The nanobody in this exercise covered a patch of a NIPSNAP family containing protein made up of an alanine-rich helix, the loop leading into it, and nearby strands. Much of that surface was nonpolar, with charged side chains in the loop and on the strands.

Target sequence: MRVFQLRTYTLKTPEAAAQYAEIWYAHITSLKAFHIQTHGVFQPLAHERQVIALVSYPENADVPALGAAYMSSDAFRADMAGFDIAMIEKVEETLLGALPASPLQ

Starting nanobody (VHH): EVQLVESGGGLVQPGGSLRLSCAASGRILDTYSIGWFRQAPGKGRELVASIRWGTGKTYYPDSVEGRFTISRDNAKRMVYLQMNSLRAEDTAVYYCAALRKLNPFEPEVYWGQGTQVTVSS

Computed backbone of the complex, before any changes:
């Protein structure tokens, strides 16, 4: 059973949020090498400075270690080229287990 | 602050076994995981095993499950990777790394220098 995680990124400006939303197209692919699957990437309709991603990890994954390994990878650095990571003001993470009736499992 | 030195790489025939060692020095907190990664020519680094320093909990990707075993000896500050049933596609430089997240967007990773594993007949 995979472990899900909701990730809410708050960017310092709406322009940075738009840029980071575009970066997530590359992140979807690069995360696969770390067995991290993306289930959706969203922007809140009322919040122009946020990007929200729903991802999942393999069962029994060491989530903090996989995240650290990914963020230290050449693929992540390539994805983030030309983007100032300091524009990420805040990241909120919530680990989630799928309920039995959830369409995502 | 954390230093890692790999050893045990070498040339081995398909179907053979090899044991890699990672000697850790410096301040290793219980919140670190020690991971083994491999990098074949022209490819990115791939995690092949990890162990949580404080709990000993292990993780393996599907590609190596059943053939590789990670273990630790905290008293000797050693982490081992036992690799069995080796295949040509396991040929790579193997790296030991100490990993944790300081916060959701800031990783803390220390890499070793790597050790070459070559599987060929």
């Amino acid at each position: 059973m995979r472990v899900f995680q909701l990730r809410t990124y708050t960017l310092k400006t709406p322009e940075a949020a738009a840029q980071y939303a575009e970066i997530w197209y590359a992140h979807i692919t690069s995360l696969k090498a770390f067995h991290i699957q993306t289930h959706g990437v969203f922007q809140p309709l009322a919040h122009e400075r946020q990007v929200i991603a729903l991802v999942s990890y393999p069962e029994n994954a060491d989530v903090p270690a996989l995240g650290a390994a990914y963020m230290s990878s050449d693929a992540f650095r390539a994805d983030m080229a030309g983007f100032d990571i300091a524009m990420i003001e805040k990241v909120e993470e919530t680990l989630l287990g799928a309920l039995p009736a959830s369409p995502l499992q | 602050e954390v230093q890692l030195v790999e050893s045990g790489g070498g040339l081995v025939q398909p179907g053979g076994s090899l044991r890699l060692s990672c000697a850790a020095s410096g301040r290793i907190l219980d919140t670190y995981s020690i991971g083994w990664f491999r990098q074949a020519p022209g490819k990115g680094r791939e995690l092949v095993a990890s162990i949580r320093w404080g709990t000993g909990k292990t993780y393996y990707p599907d590609s190596v499950e059943g053939r590789f075993t990670i273990s630790r000896d905290n008293a000797k500050r050693m982490v081992y990777l036992q690799m069995n049933s080796l295949r040509a596609e396991d040929t790579a430089v193997y790296y030991c790394a100490a990993l944790r997240k300081l916060n959701p967007f800031e990783p803390e990773v220390y890499w070793g220098q790597g050790t070459q594993v070559t599987v060929s007949s």

Every structure and outcome here reflects a prediction model's reading of the interface, and none was measured. Residues are numbered sequentially along each chain, without an antibody scheme. Each step altered the template, the best design up to that point, and was judged against it.

The first substitution, S50T in CDR2, was predicted to be advantageous and became the template. Both serine and threonine only grazed target D62, so the contacts did not explain the gain. Threonine retains the hydroxyl and adds a methyl group, which may have steadied the local structure.

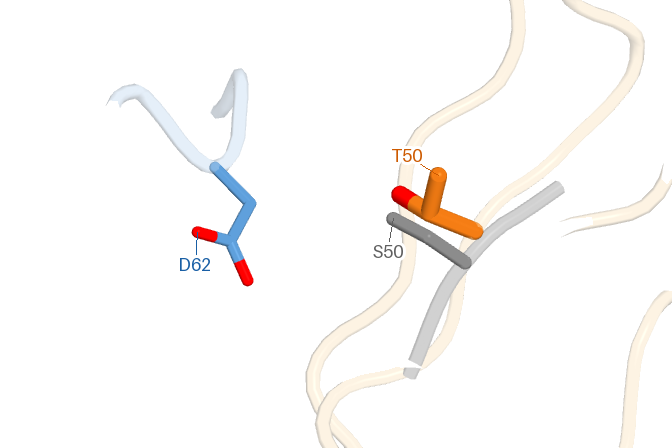
S50T beside target D62, with the old side chain gray, the new one orange and the target blue. The close-ups each come from a single predicted structure, whose polar contacts are dashed; the description keeps to bonds found in a majority of the models.

V109F, in CDR3, scored far below the template. Valine had rested against A68 and S72 of the target helix, whereas the phenylalanine variant could not be placed reliably. The ring was probably too large for a position so close to the helix.

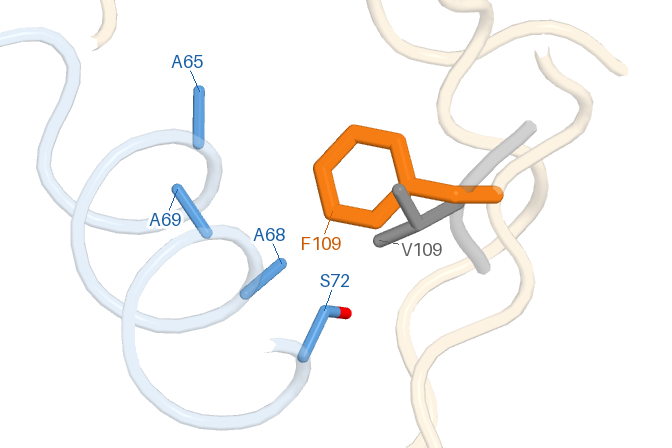
V109F with target A65, A68, A69 and S72.

With K101S, also in CDR3, the design ranked lower. Lysine had lain along target P64 and A68 and formed a salt bridge with E93, although near the like charge of R7. Serine kept only P64. Any relief from repulsion apparently failed to repay the lost packing and salt bridge.

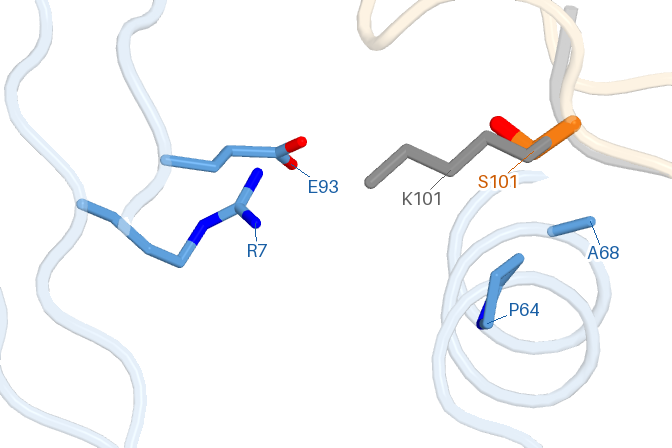
K101S with target R7, P64, A68 and E93.

The CDR3 pair K101L+F105M scored above the template and was carried forward. Leucine gave up the salt bridge but removed the charge near target R7 and lay against P64, G67, A68 and M71. At binder position 105, phenylalanine had run along target I88 to V91, while methionine kept I88 and V91 and reached M71 and I85. Binder L99 also gained target A68. Better hydrophobic packing was a plausible cause, though this step could not divide the credit.

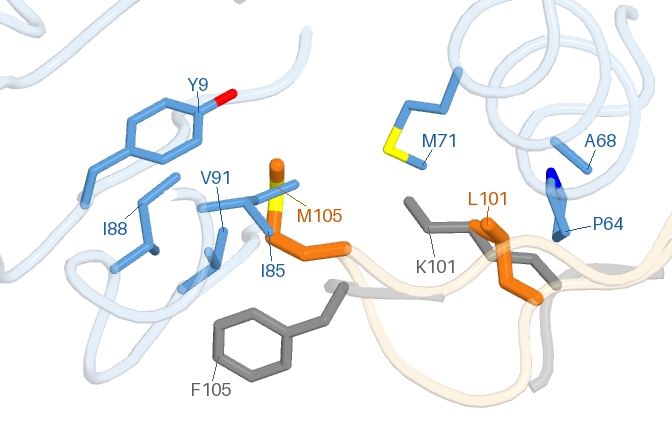
K101L+F105M with target Y9, P64, A68, M71, I85, I88 and V91.

Reversing one of those substitutions, M105F, was predicted to be damaging. The ring still met target I88 and V91 but missed M71 and I85. Binder L99 lost target A68, and a new backbone hydrogen bond from binder P104 to target R7 did not compensate. Methionine therefore mattered in its own right and stayed, probably because its flexible chain reached where a rigid ring could not.

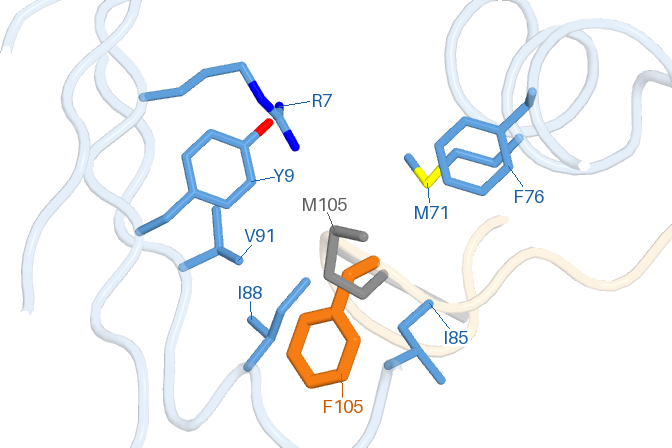
M105F with target R7, Y9, M71, F76, I85, I88 and V91.

Next, P107Y in CDR3 ranked lower. Tyrosine preserved proline's contacts with target A68 and M71, adding S72 and a hydrogen bond to the M71 backbone. However, binder Y59, L99 and L101 lost target N60, A65 and M71, respectively. The larger residue seemed to gain its contacts at the expense of others.

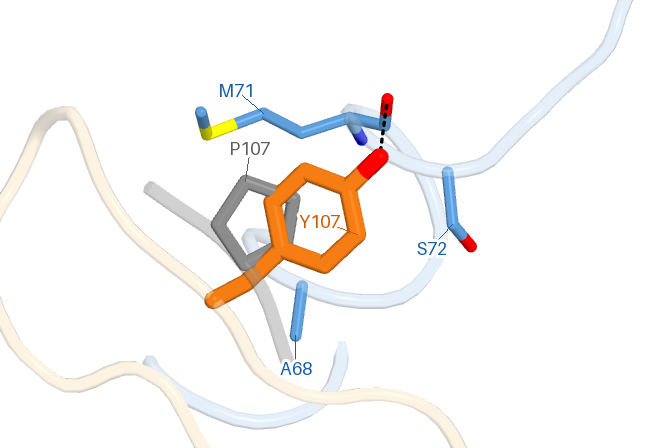
P107Y with target A68, M71 and S72.

Y59L+R100D, spanning CDR2 and CDR3, was predicted to be severely damaging. Tyrosine had covered P58, N60 and A61 in the target loop, while arginine had only brushed target A68. The variant had no trustworthy pose. Losing the ring, reversing the charge, or both could have been responsible.

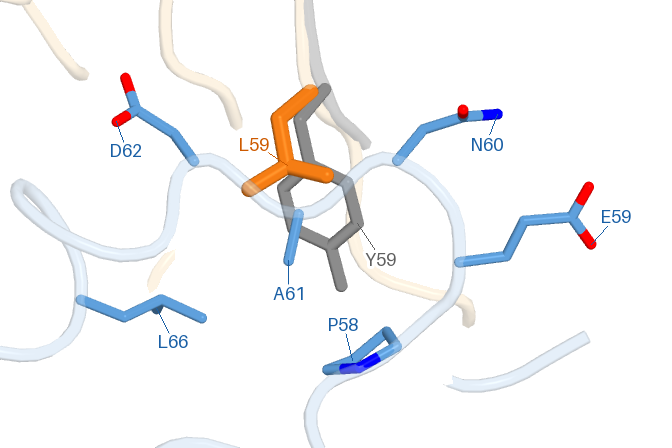
Y59L laid onto the template's pose, with target P58 through D62 and L66.

The CDR3 substitution L102K ranked higher and joined the template. Neither side chain made a stable contact with the target. Elsewhere, binder T50 now packed against target D62 and hydrogen-bonded to it, while binder L99 lost target A65. The benefit may have been indirect, through a small shift in how the nanobody sat.

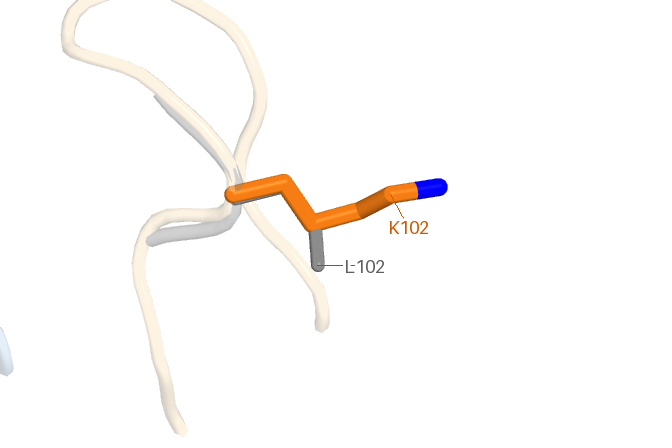
L102K, with no target residue near enough to draw.

R52Y+Y59I, both in CDR2, scored far below this new template. Tyrosine at 52 touched target D62 but could not replace arginine's salt bridge, and isoleucine at 59 kept target P58 and A61 without N60. Binder T50 lost its hold on D62 and binder L47 left target L66, although binder L99 regained target A65. A poorer fit around the acidic loop was the likely cost, with neither substitution isolated.

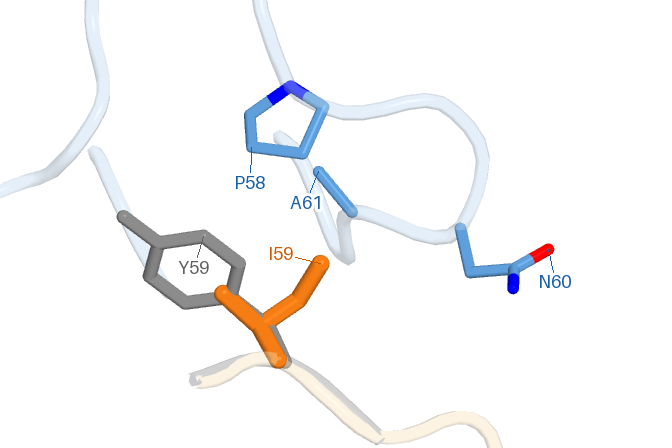
Y59I with target P58, N60 and A61, the old binder laid onto the new pose.

In CDR1, T31D was predicted to be tolerated, ranking about level with the template. Neither residue engaged the target steadily, which probably left the added charge with little to act on. Binder L99 picked up target A65 to no evident benefit, and the substitution was not kept.

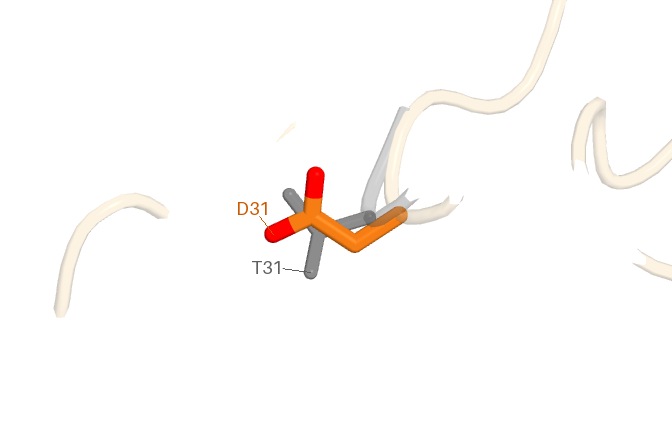
T31D, with no target residue within drawing range.

R52K in CDR2 left the ranking essentially unchanged. Lysine maintained the salt bridge to target D62 and also packed against it, suggesting that either positive side chain could serve here. The template retained arginine.

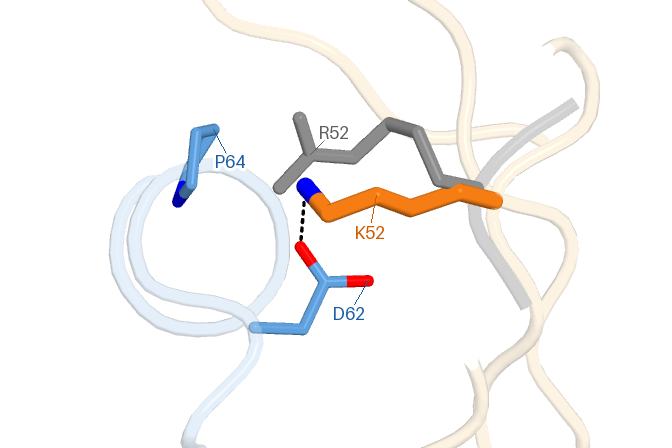
R52K with target D62 and P64.

Back in CDR3, P107W ranked far lower. Tryptophan reached target F76 as well as A68 and M71, but binder L101 lost target A68 and binder T50 parted from target D62. As with tyrosine, bulk at this position appeared to disturb the wider interface. Removing proline's restraint on the loop may also have contributed.

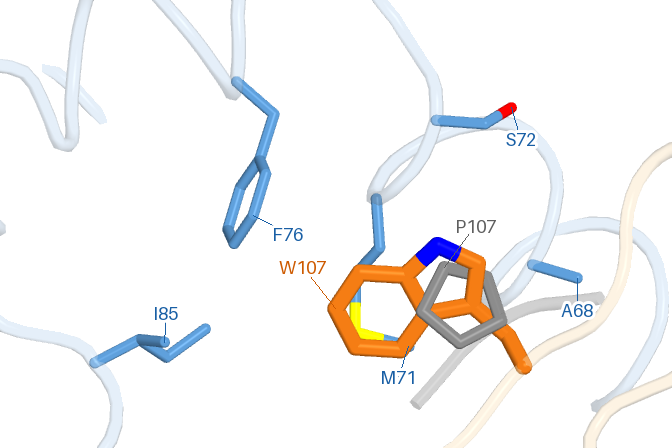
P107W with target A68, M71, S72, F76 and I85.

L101G, in the same loop, was predicted to be highly damaging. Leucine had pressed against target P64, A68 and M71, whereas glycine merely skimmed P64, A65 and A68. Binder T50 lost target D62, and new contacts from binder F37 and L99 to target F34 and A65 did not make up the difference. Together with the earlier serine, this suggested that position 101 needed enough side chain to cover the helix.

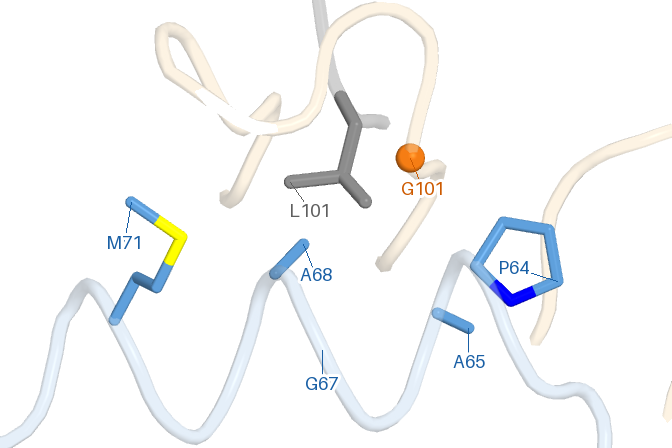
L101G with target P64, A65, G67, A68 and M71.

The design carrying Y59H in CDR2 scored below the template. Histidine held target A61 but let go of P58 and N60. Its smaller, more polar ring seemed unable to span the loop as tyrosine had.

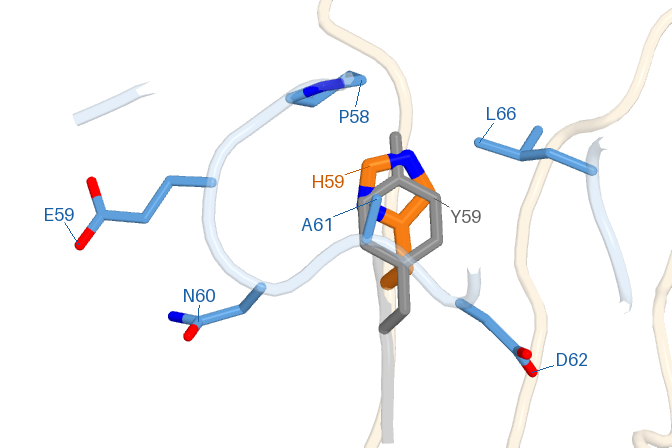
Y59H with target P58 through D62 and L66.

L99I in CDR3 scored on a par with the template and was not adopted. Isoleucine kept target A68 and A69 and added A65, while binder L47 lost target L66 and binder V109 lost target A68. The changes apparently balanced, and either aliphatic side chain suited these alanines.

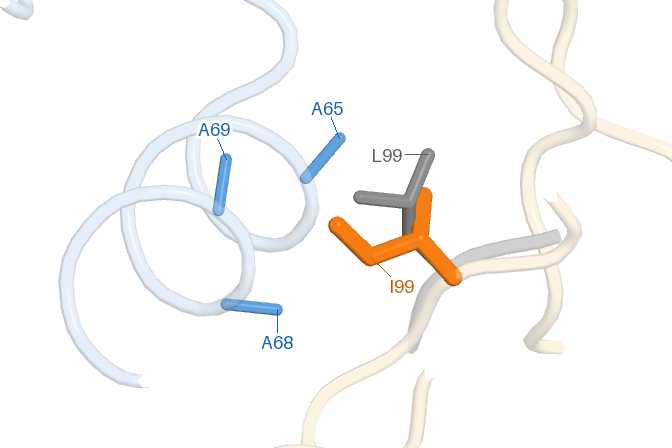
L99I with target A65, A68 and A69.

The CDR3 combination P104I+M105F ranked far lower. Isoleucine touched target V91 and E93 just as proline had, while phenylalanine exchanged target M71 and I85 for K90. Binder T50 lost target D62, and binder L99 gained target A65. Because M105F alone had cost less on an earlier template, losing the proline may have added harm, though P104I was never tested separately.

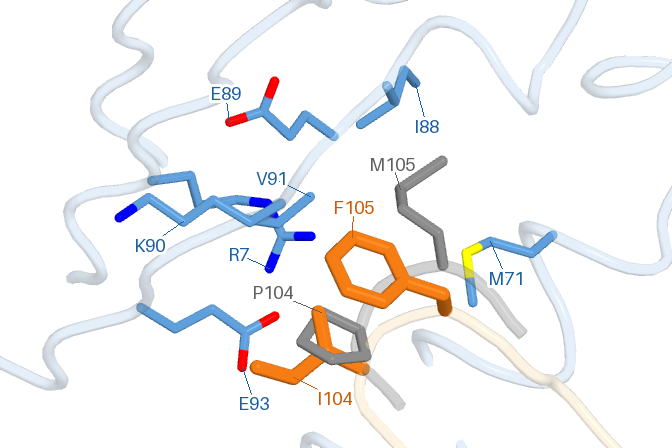
P104I+M105F with target R7, M71, I88, E89, K90, V91 and E93.

The best design was thus S50T+K101L+L102K+F105M, which ranked far higher than the starting nanobody and had a confidently predicted interface.

Final sequence: EVQLVESGGGLVQPGGSLRLSCAASGRILDTYSIGWFRQAPGKGRELVATIRWGTGKTYYPDSVEGRFTISRDNAKRMVYLQMNSLRAEDTAVYYCAALRLKNPMEPEVYWGQGTQVTVSS

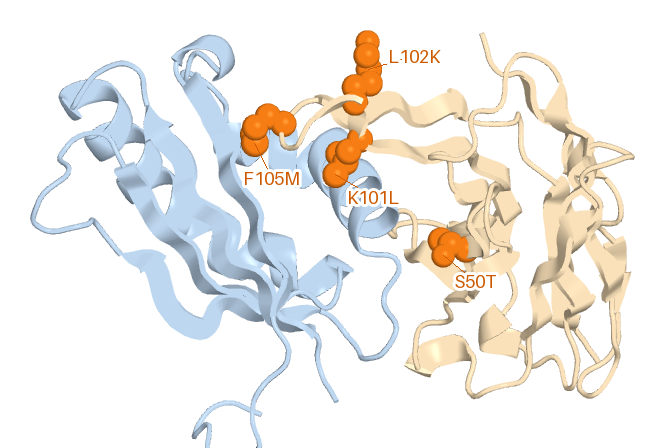
The whole final complex, with the target pale blue, the binder pale orange and the side chains that differ from the start as orange spheres.

At the target loop, the predictions favored polar partners for D62: a positive side chain at binder position 52, either arginine or lysine, accompanied by hydrogen bonds from binder S33 and T50. Beside them, tyrosine at binder position 59 covered target P58, N60 and A61 better than any replacement tried.

Over the target helix and strands, they favored nonpolar side chains of moderate size. On the binder, that meant leucine or isoleucine at 99, leucine at 101, proline at 107, valine at 109, and methionine at 105 reaching among target M71, I85, I88 and V91. Binder P104 and the framework residues F37 and L47 completed the modelled interface, and lysine was preferred at 102 despite having no steady contact.

The changes to avoid were large aromatics at binder positions 107 and 109, phenylalanine at 105, and very small residues at 101. Added contacts at a substituted residue were a poor guide when packing elsewhere gave way.